Tuning a nanobody against an Acinetobacter DUF3060 protein

The target is a DUF3060 domain-containing protein from an unclassified Acinetobacter, or possibly one domain of it: MTHSQIIISSPDTVASYDCAGRSVNIPAPDSRITLKGSCPMITIAGPNTTVYVESVNKINIYGPNSKVYYQKSTHPSRQVSINAVGPGSAAYKR

The starting binder is a nanobody of 123 residues: QVQLVESGGGLAKPGGSLRLSCVATGTSFDIFLMGWYRQAPGKDRELVAEITFDGLITYADSVKGRFTISRDDAKNAVYLQMSDLKSEDTAVYYCNILAVLRGRRPSDIDEYWGQGTRVTVSS

The two are predicted to dock like this:
Amino acid sequence: MTHSQIIISSPDTVASYDCAGRSVNIPAPDSRITLKGSCPMITIAGPNTTVYVESVNKINIYGPNSKVYYQKSTHPSRQVSINAVGPGSAAYKR
Amino acid sequence: QVQLVESGGGLAKPGGSLRLSCVATGTSFDIFLMGWYRQAPGKDRELVAEITFDGLITYADSVKGRFTISRDDAKNAVYLQMSDLKSEDTAVYYCNILAVLRGRRPSDIDEYWGQGTRVTVSS
Repeated sequence: MTHSQIIISSPDTVASYDCAGRSVNIPAPDSRITLKGSCPMITIAGPNTTVYVESVNKINIYGPNSKVYYQKSTHPSRQVSINAVGPGSAAYKR
Repeated sequence: QVQLVESGGGLAKPGGSLRLSCVATGTSFDIFLMGWYRQAPGKDRELVAEITFDGLITYADSVKGRFTISRDDAKNAVYLQMSDLKSEDTAVYYCNILAVLRGRRPSDIDEYWGQGTRVTVSS
């Protein structure tokens, strides 16, 4: 069974979304995104994008200079998995 | 550049209240996150509360239900209303802001810290 996902594709997006257990795909460049609730997986293909996420399990960052700030893991017994591939990309625990 | 001015610390009795204020001034900037950290003697600095540019609020479990963060966008200010204070709340409290200068990329975030304001809770 496939789960629905949130896709944020428009450049220069400044917005919030409640993940509600969905994964998030962000091809959007130059954006500032807040993700509320449980967001099991976040994938960022867009460059120059900053994301704050409340609860996450896996973070994939392919876009250059894109950054994620996260609070906690969706799985209390597991650390957040971070794959920061893009040049200058990073994820930071708050 | 951004300058942070903190106020409102001091001495309180257990069960008492204090309100911390932090005002950010400087060149045109957009705030991404703002909040409060604290550091007790011999301990690491820890997040107390933070609020995002669009209003998502996070509290440390130890203060939830007792502390309230709020902001005043017209003044570029963030406040921490502390109620039902406990001896464990004794620490230096620091204002923290993540901001980007206008005209810069959203990923060009800079971090700013206040000098700290001391809160002491003792009987």

The site is a face of beta strands and neighboring loops, where the target's R32, T34, T50, Y52, Q71 and R94 meet the nanobody's three binding loops, CDR1, CDR2 and CDR3. Numbering runs straight along each chain, with no antibody scheme. Every structure and outcome here is a computer prediction, and no binding was measured. Each round makes its substitutions in the best design so far and is judged against it.

The binder's R105, in CDR3, hydrogen bonds to the target's N48. Is R to K at position 105 a predicted upgrade? No, it's a downgrade. The variant has no reliable placement on the target. Lysine keeps the charge, so arginine's reach or its broad hydrogen-bonding tip may be what counts.

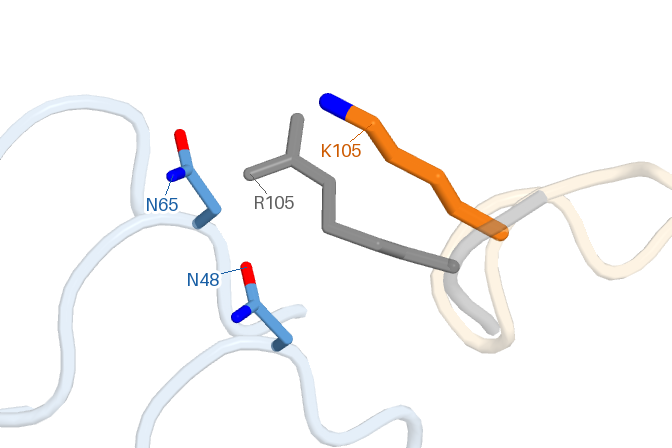
R to K at position 105 near the target's N48 and N65, with the old side chain gray, the new one orange and target residues blue. Here and below, any dashes link polar atoms that lie close in one sampled model; the text goes by what most predictions agree on, which may be fewer bonds.

In CDR2, L56 rests against the target's T34, K36 and Y52. Does L to M at position 56 do anything to predicted binding? Not really, and leucine stays. Methionine touches the same residues, apparently trading one flexible hydrophobic surface for another.

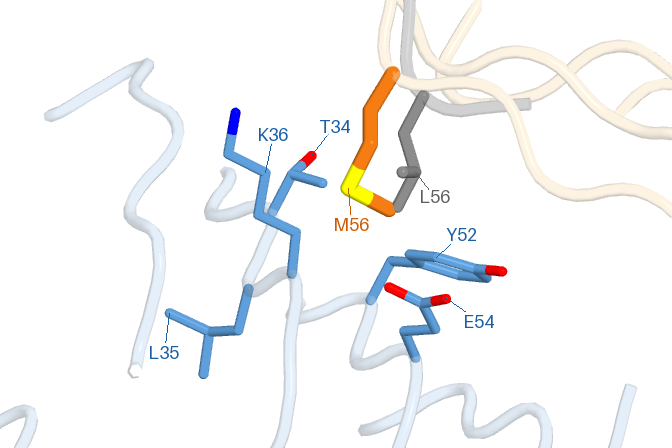
L to M at position 56 beside the target's T34, K36 and Y52.

The binder's V100, in CDR3, has no steady contact with the target. Does V to T at position 100 sacrifice predicted strength? No, strength is preserved, though with no gain to carry forward. Threonine only grazes the target's R32, while the binder's P106 loses its contacts with R32 and T50.

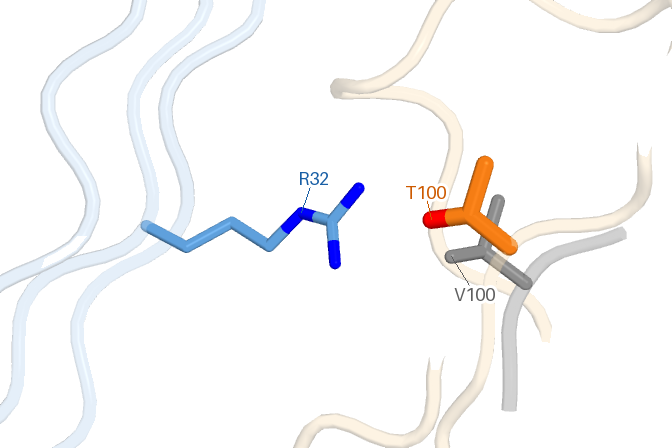
V to T at position 100 near the target's R32.

E50 in CDR2 hydrogen bonds to the target's Y52 and Q71 and forms a salt bridge with R94. Does E to I at position 50 gain or lose predicted affinity? Neither, so glutamate remains. Isoleucine gives up those polar bonds but still lies against Y52. New contacts elsewhere, such as the binder's F32 with the target's I33, may compensate.

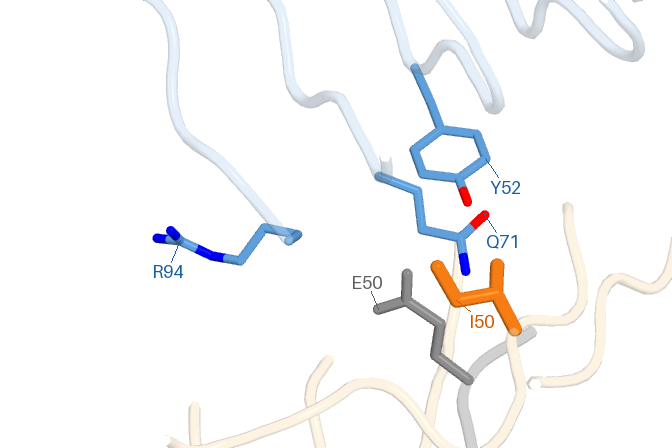
E to I at position 50 with the target's Y52, Q71 and R94.

The binder's T52, also in CDR2, sits against the target's Y52. Is T to E at position 52 an upgrade in the model? No, it's a large downgrade, with no trustworthy complex. A longer, charged side chain probably fits poorly in this snug spot beside an aromatic ring.

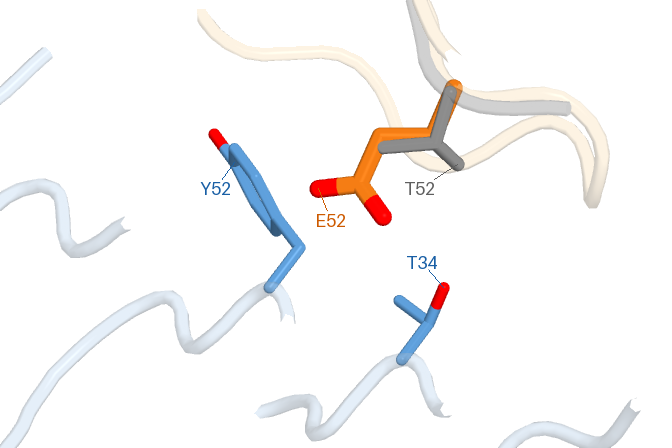
T to E at position 52, laid onto the earlier design's pose, near the target's T34 and Y52.

E111 in CDR3 makes a salt bridge with the target's R94. Does E to V at position 111 affect predicted binding? Yes, it weakens it greatly, and the docking becomes uncertain. Valine removes a negative charge that may complement R94 or help the loop hold its shape.

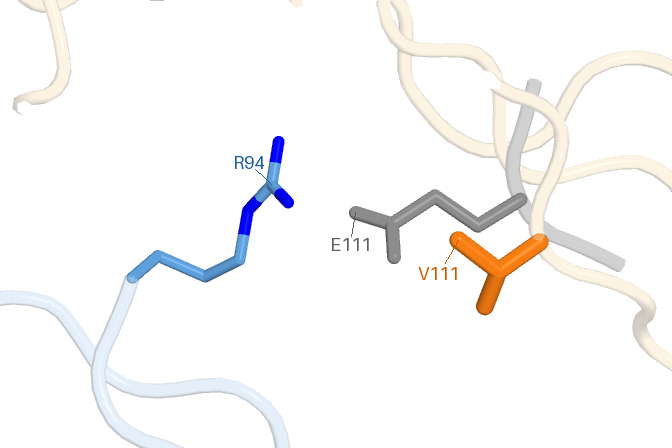
E to V at position 111 near the target's R94.

In CDR1, L33 touches the target's Y52 and R94. Does L to W at position 33 sacrifice modelled strength? Yes, a great deal, and no dependable binding mode emerges. The likely trouble is a bulky ring in space suited to leucine.

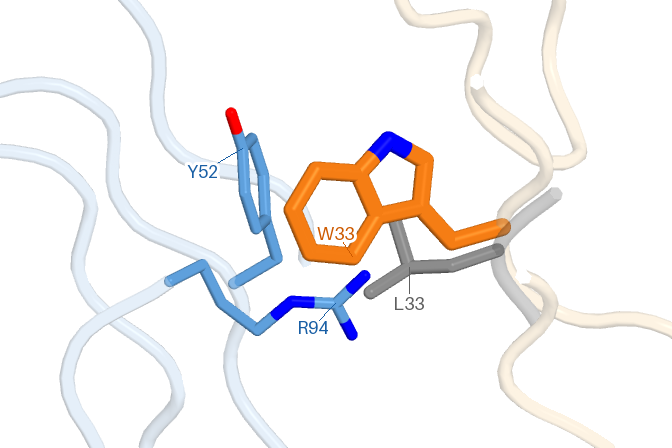
L to W at position 33 beside the target's Y52 and R94.

Next door, the binder's F32 lies across the target's R32, T50 and Y52. Does F to Y at position 32 gain or lose predicted affinity? It loses heavily, and the model cannot place the binder with confidence. Tyrosine adds only a hydroxyl, which suggests a close fit with little room for extra bulk or polarity.

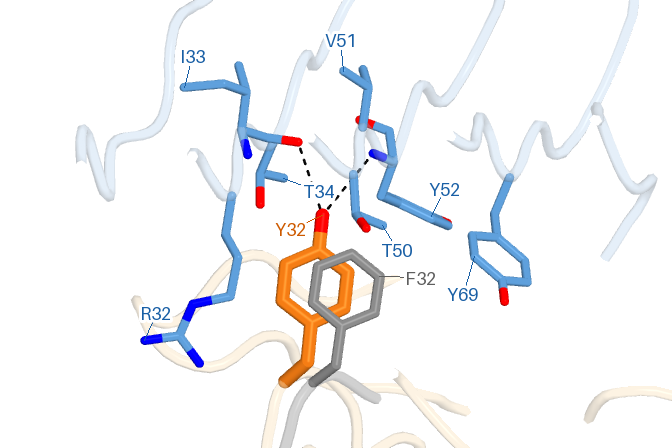
F to Y at position 32 among target residues including R32, T50 and Y52.

D54 in CDR2 hydrogen bonds to the target's S16 and T34. Is D to S at position 54 a predicted upgrade? Yes, and the variant becomes the best design so far. Serine keeps only the bond to T34, and the binder's F53 picks up the target's I33. A small neutral group may settle against these uncharged residues more easily than aspartate, which is costly to pull out of water.

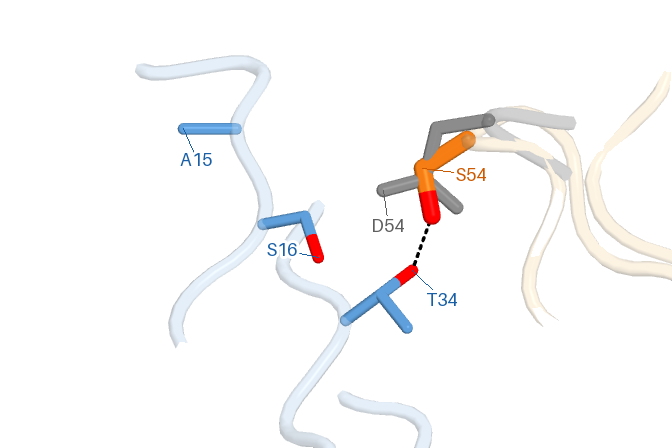
D to S at position 54 with the target's A15, S16 and T34.

Farther along CDR2, T58 hydrogen bonds to the target's Y52 and touches Q71. Does T to N at position 58 do anything to computed binding? Yes, it strengthens it, and asparagine joins S54 in the best design so far. It keeps the Q71 contact but drops the bond to Y52. The binder's F53 and S54 now nestle against the target's T34, which may help, though other contacts disappear and the cause is unclear.

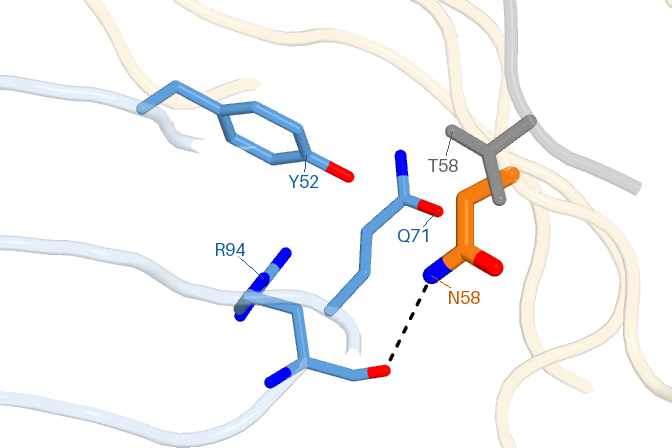
T to N at position 58 with the target's Y52, Q71 and R94.

S107 in CDR3 touches the target's N48 and N65, with hydrogen bonds to N65's backbone and to K67. Does S to G at position 107 sacrifice predicted strength? No, it holds about level, and serine stays. Glycine bonds backbone to backbone with the target's D30, and the binder's R105 finds a salt bridge with the target's D12. The loop seems to exchange one set of partners for an equally useful one.

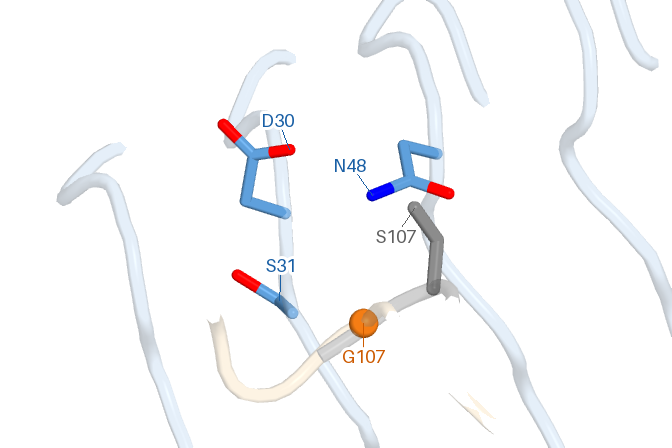
S to G at position 107, with the old binder laid onto the new pose, near the target's D30, S31 and N48.

The binder's own D30, in CDR1, forms a salt bridge with the target's R32. Does D to I at position 30 gain or lose predicted affinity? It loses a lot, leaving the complex poorly defined. Isoleucine cannot answer arginine's positive charge, a plausible reason for the drop.

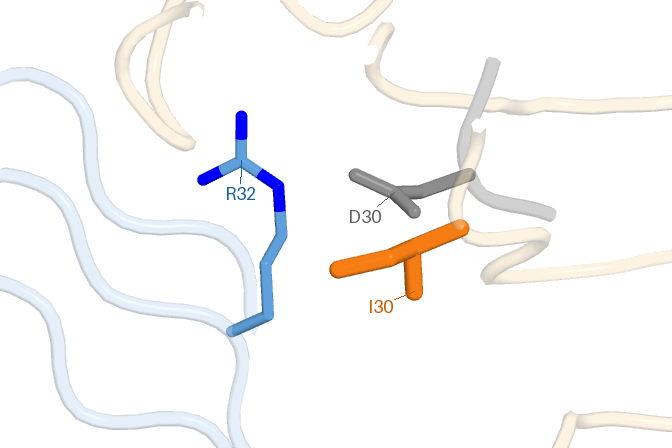
D to I at position 30 near the target's R32.

The binder's F32 now spans the target's R32, T50, V51, Y52 and Y69, while P106 in CDR3 meets the target's D30, R32 and T50. Are F to W at position 32 and P to V at position 106 together a predicted upgrade? No, they're a steep downgrade. Tryptophan retains only R32 and Y52, and valine moves toward the target's D12 and V14. An oversized ring or the loss of proline's stiffness could be responsible, and this round cannot separate them.

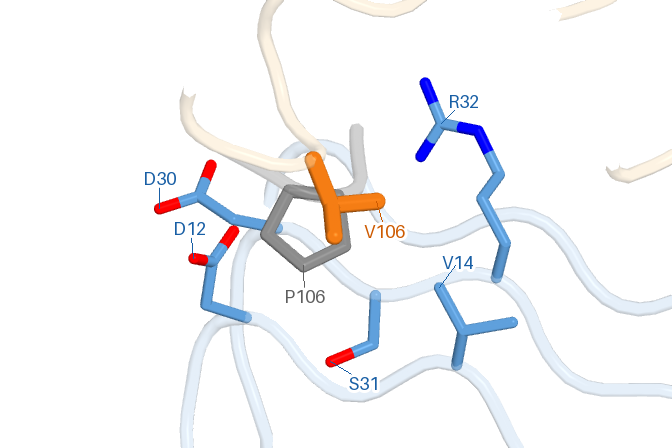
P to V at position 106, with the old binder laid onto the new pose, near the target's D12, V14, D30 and R32.

The binder's L33 leans on the target's Y52, and I109 in CDR3 on the target's T50. Do L to F at position 33 and I to V at position 109 change predicted binding? Yes, they weaken it sharply, and no convincing arrangement is found. Crowding at 33 would echo the earlier tryptophan result, but trimming 109 may also contribute.

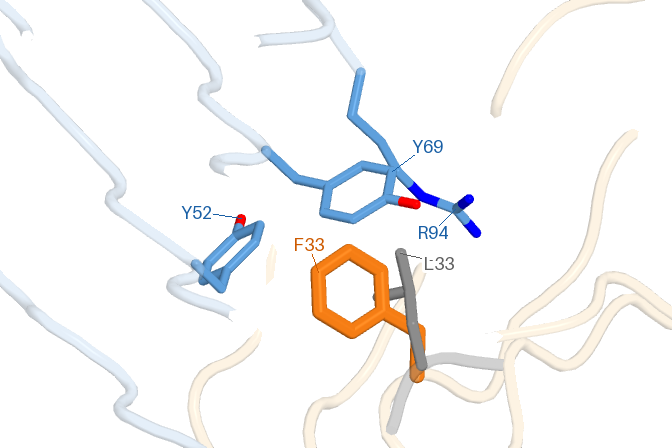
L to F at position 33 near the target's Y52, Y69 and R94.

At this point the binder's L56 touches the target's K36, Y52 and E54, and E111 has no steady contact. Do L to M at position 56 and E to D at position 111 sacrifice predicted strength? No, strength improves, and both enter the best design so far. Methionine also reaches the target's T34 and L35, while aspartate keeps the negative charge without a steady partner. The wider coverage may help, but methionine alone was neutral in the starting design, so neither substitution can claim the credit.

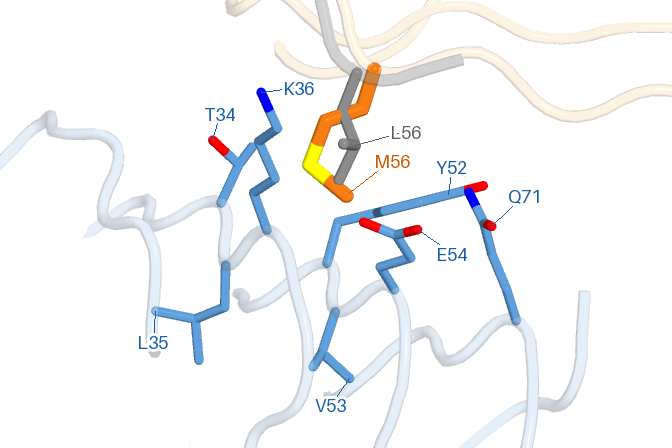
L to M at position 56 among the target's T34, L35, K36, Y52 and E54.

The binder's S54 hydrogen bonds to the target's T34, and N58 touches Q71 and bonds to the backbone of R94. Do S to D at position 54 and N to S at position 58 gain or lose predicted affinity? They lose a great deal. The binder shifts, with aspartate bonding to the target's S16 and serine just brushing K36 and E54. The binder's F32 and F53 both leave T34, so the pair may unseat the center of the interface.

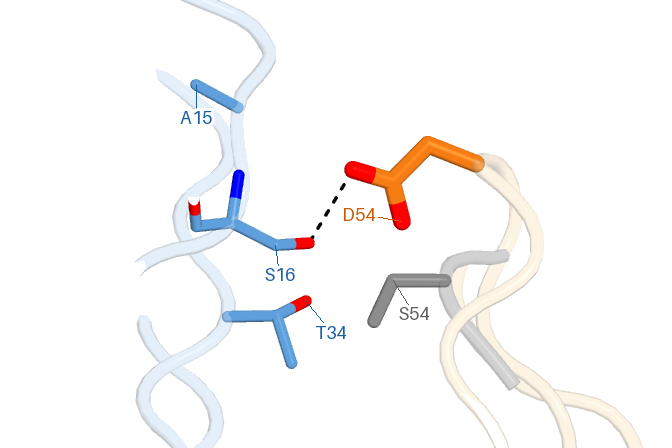
S to D at position 54 with the target's A15, S16 and T34.

I57 in CDR2 makes only glancing contact with the target's Q71. Is I to Y at position 57 an upgrade for predicted binding? No, it's a downgrade. The new residue bonds to Q71 through its backbone, but the binder's N58 loses its contact there. The ring seems to add nothing and may disturb its neighbor.

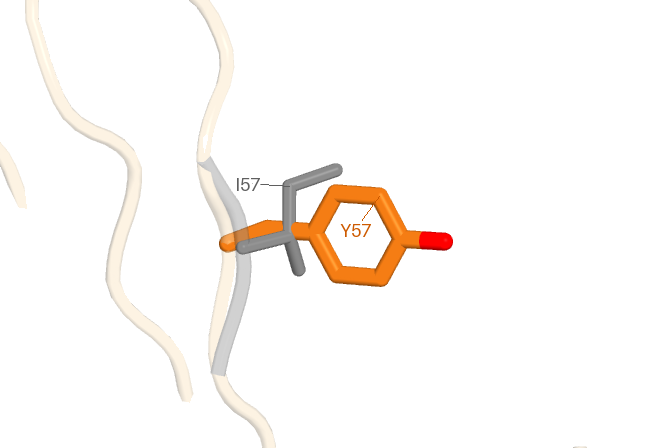
I to Y at position 57, with no target residue close enough to be drawn.

F53 in CDR2 rests on the target's V14 and T34. Does F to Y at position 53 do anything to predicted binding? Yes, it weakens it severely. Tyrosine keeps those contacts and even adds hydrogen bonds to the target's backbone at A15 and R32, so the contacts don't explain the loss. Perhaps the bonds fail to repay the cost of burying a hydroxyl.

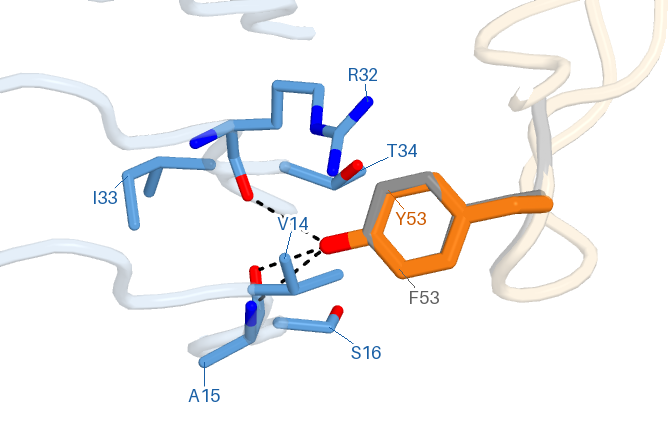
F to Y at position 53 among target residues including V14, A15, R32 and T34.

The best design overall carries D to S at position 54, L to M at position 56, T to N at position 58 and E to D at position 111. It is predicted to bind far better than the start, with a confidently modelled interface.

Its sequence is: QVQLVESGGGLAKPGGSLRLSCVATGTSFDIFLMGWYRQAPGKDRELVAEITFSGMINYADSVKGRFTISRDDAKNAVYLQMSDLKSEDTAVYYCNILAVLRGRRPSDIDDYWGQGTRVTVSS

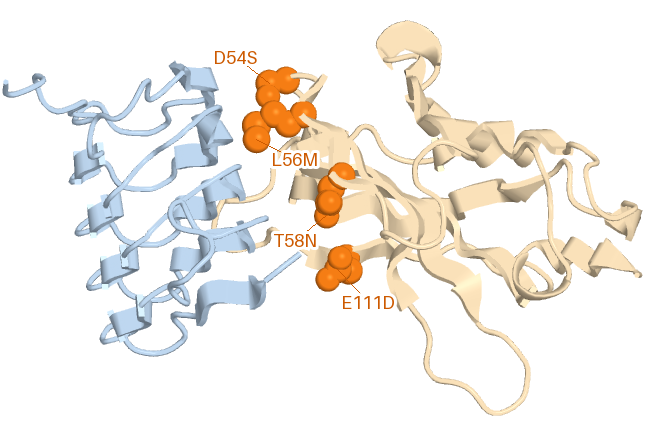
The final complex, with the target pale blue, the binder pale orange and the side chains that differ from the start as orange spheres.

The predictions favor a close-fitting, largely hydrophobic center over the target's T34 and Y52. On the binder, that means phenylalanine at 32 and 53, leucine at 33 and compact threonine at 52, with methionine or leucine at 56. Around this center they favor small, neutral serine at 54 to bond with the target's T34, and asparagine at 58 beside the target's Q71 and R94.

They also favor keeping arginine at binder position 105 and acidic side chains at 30 and 111, even though these make no steady contact in the final model. Positions 50, 100 and 107 tolerate the substitutions tried. The changes to avoid are larger rings at 32, 33 and 57, a hydroxyl on either central phenylalanine, and a long, charged side chain at 52. On this target, an extra hydrogen bond does not by itself mean better predicted binding.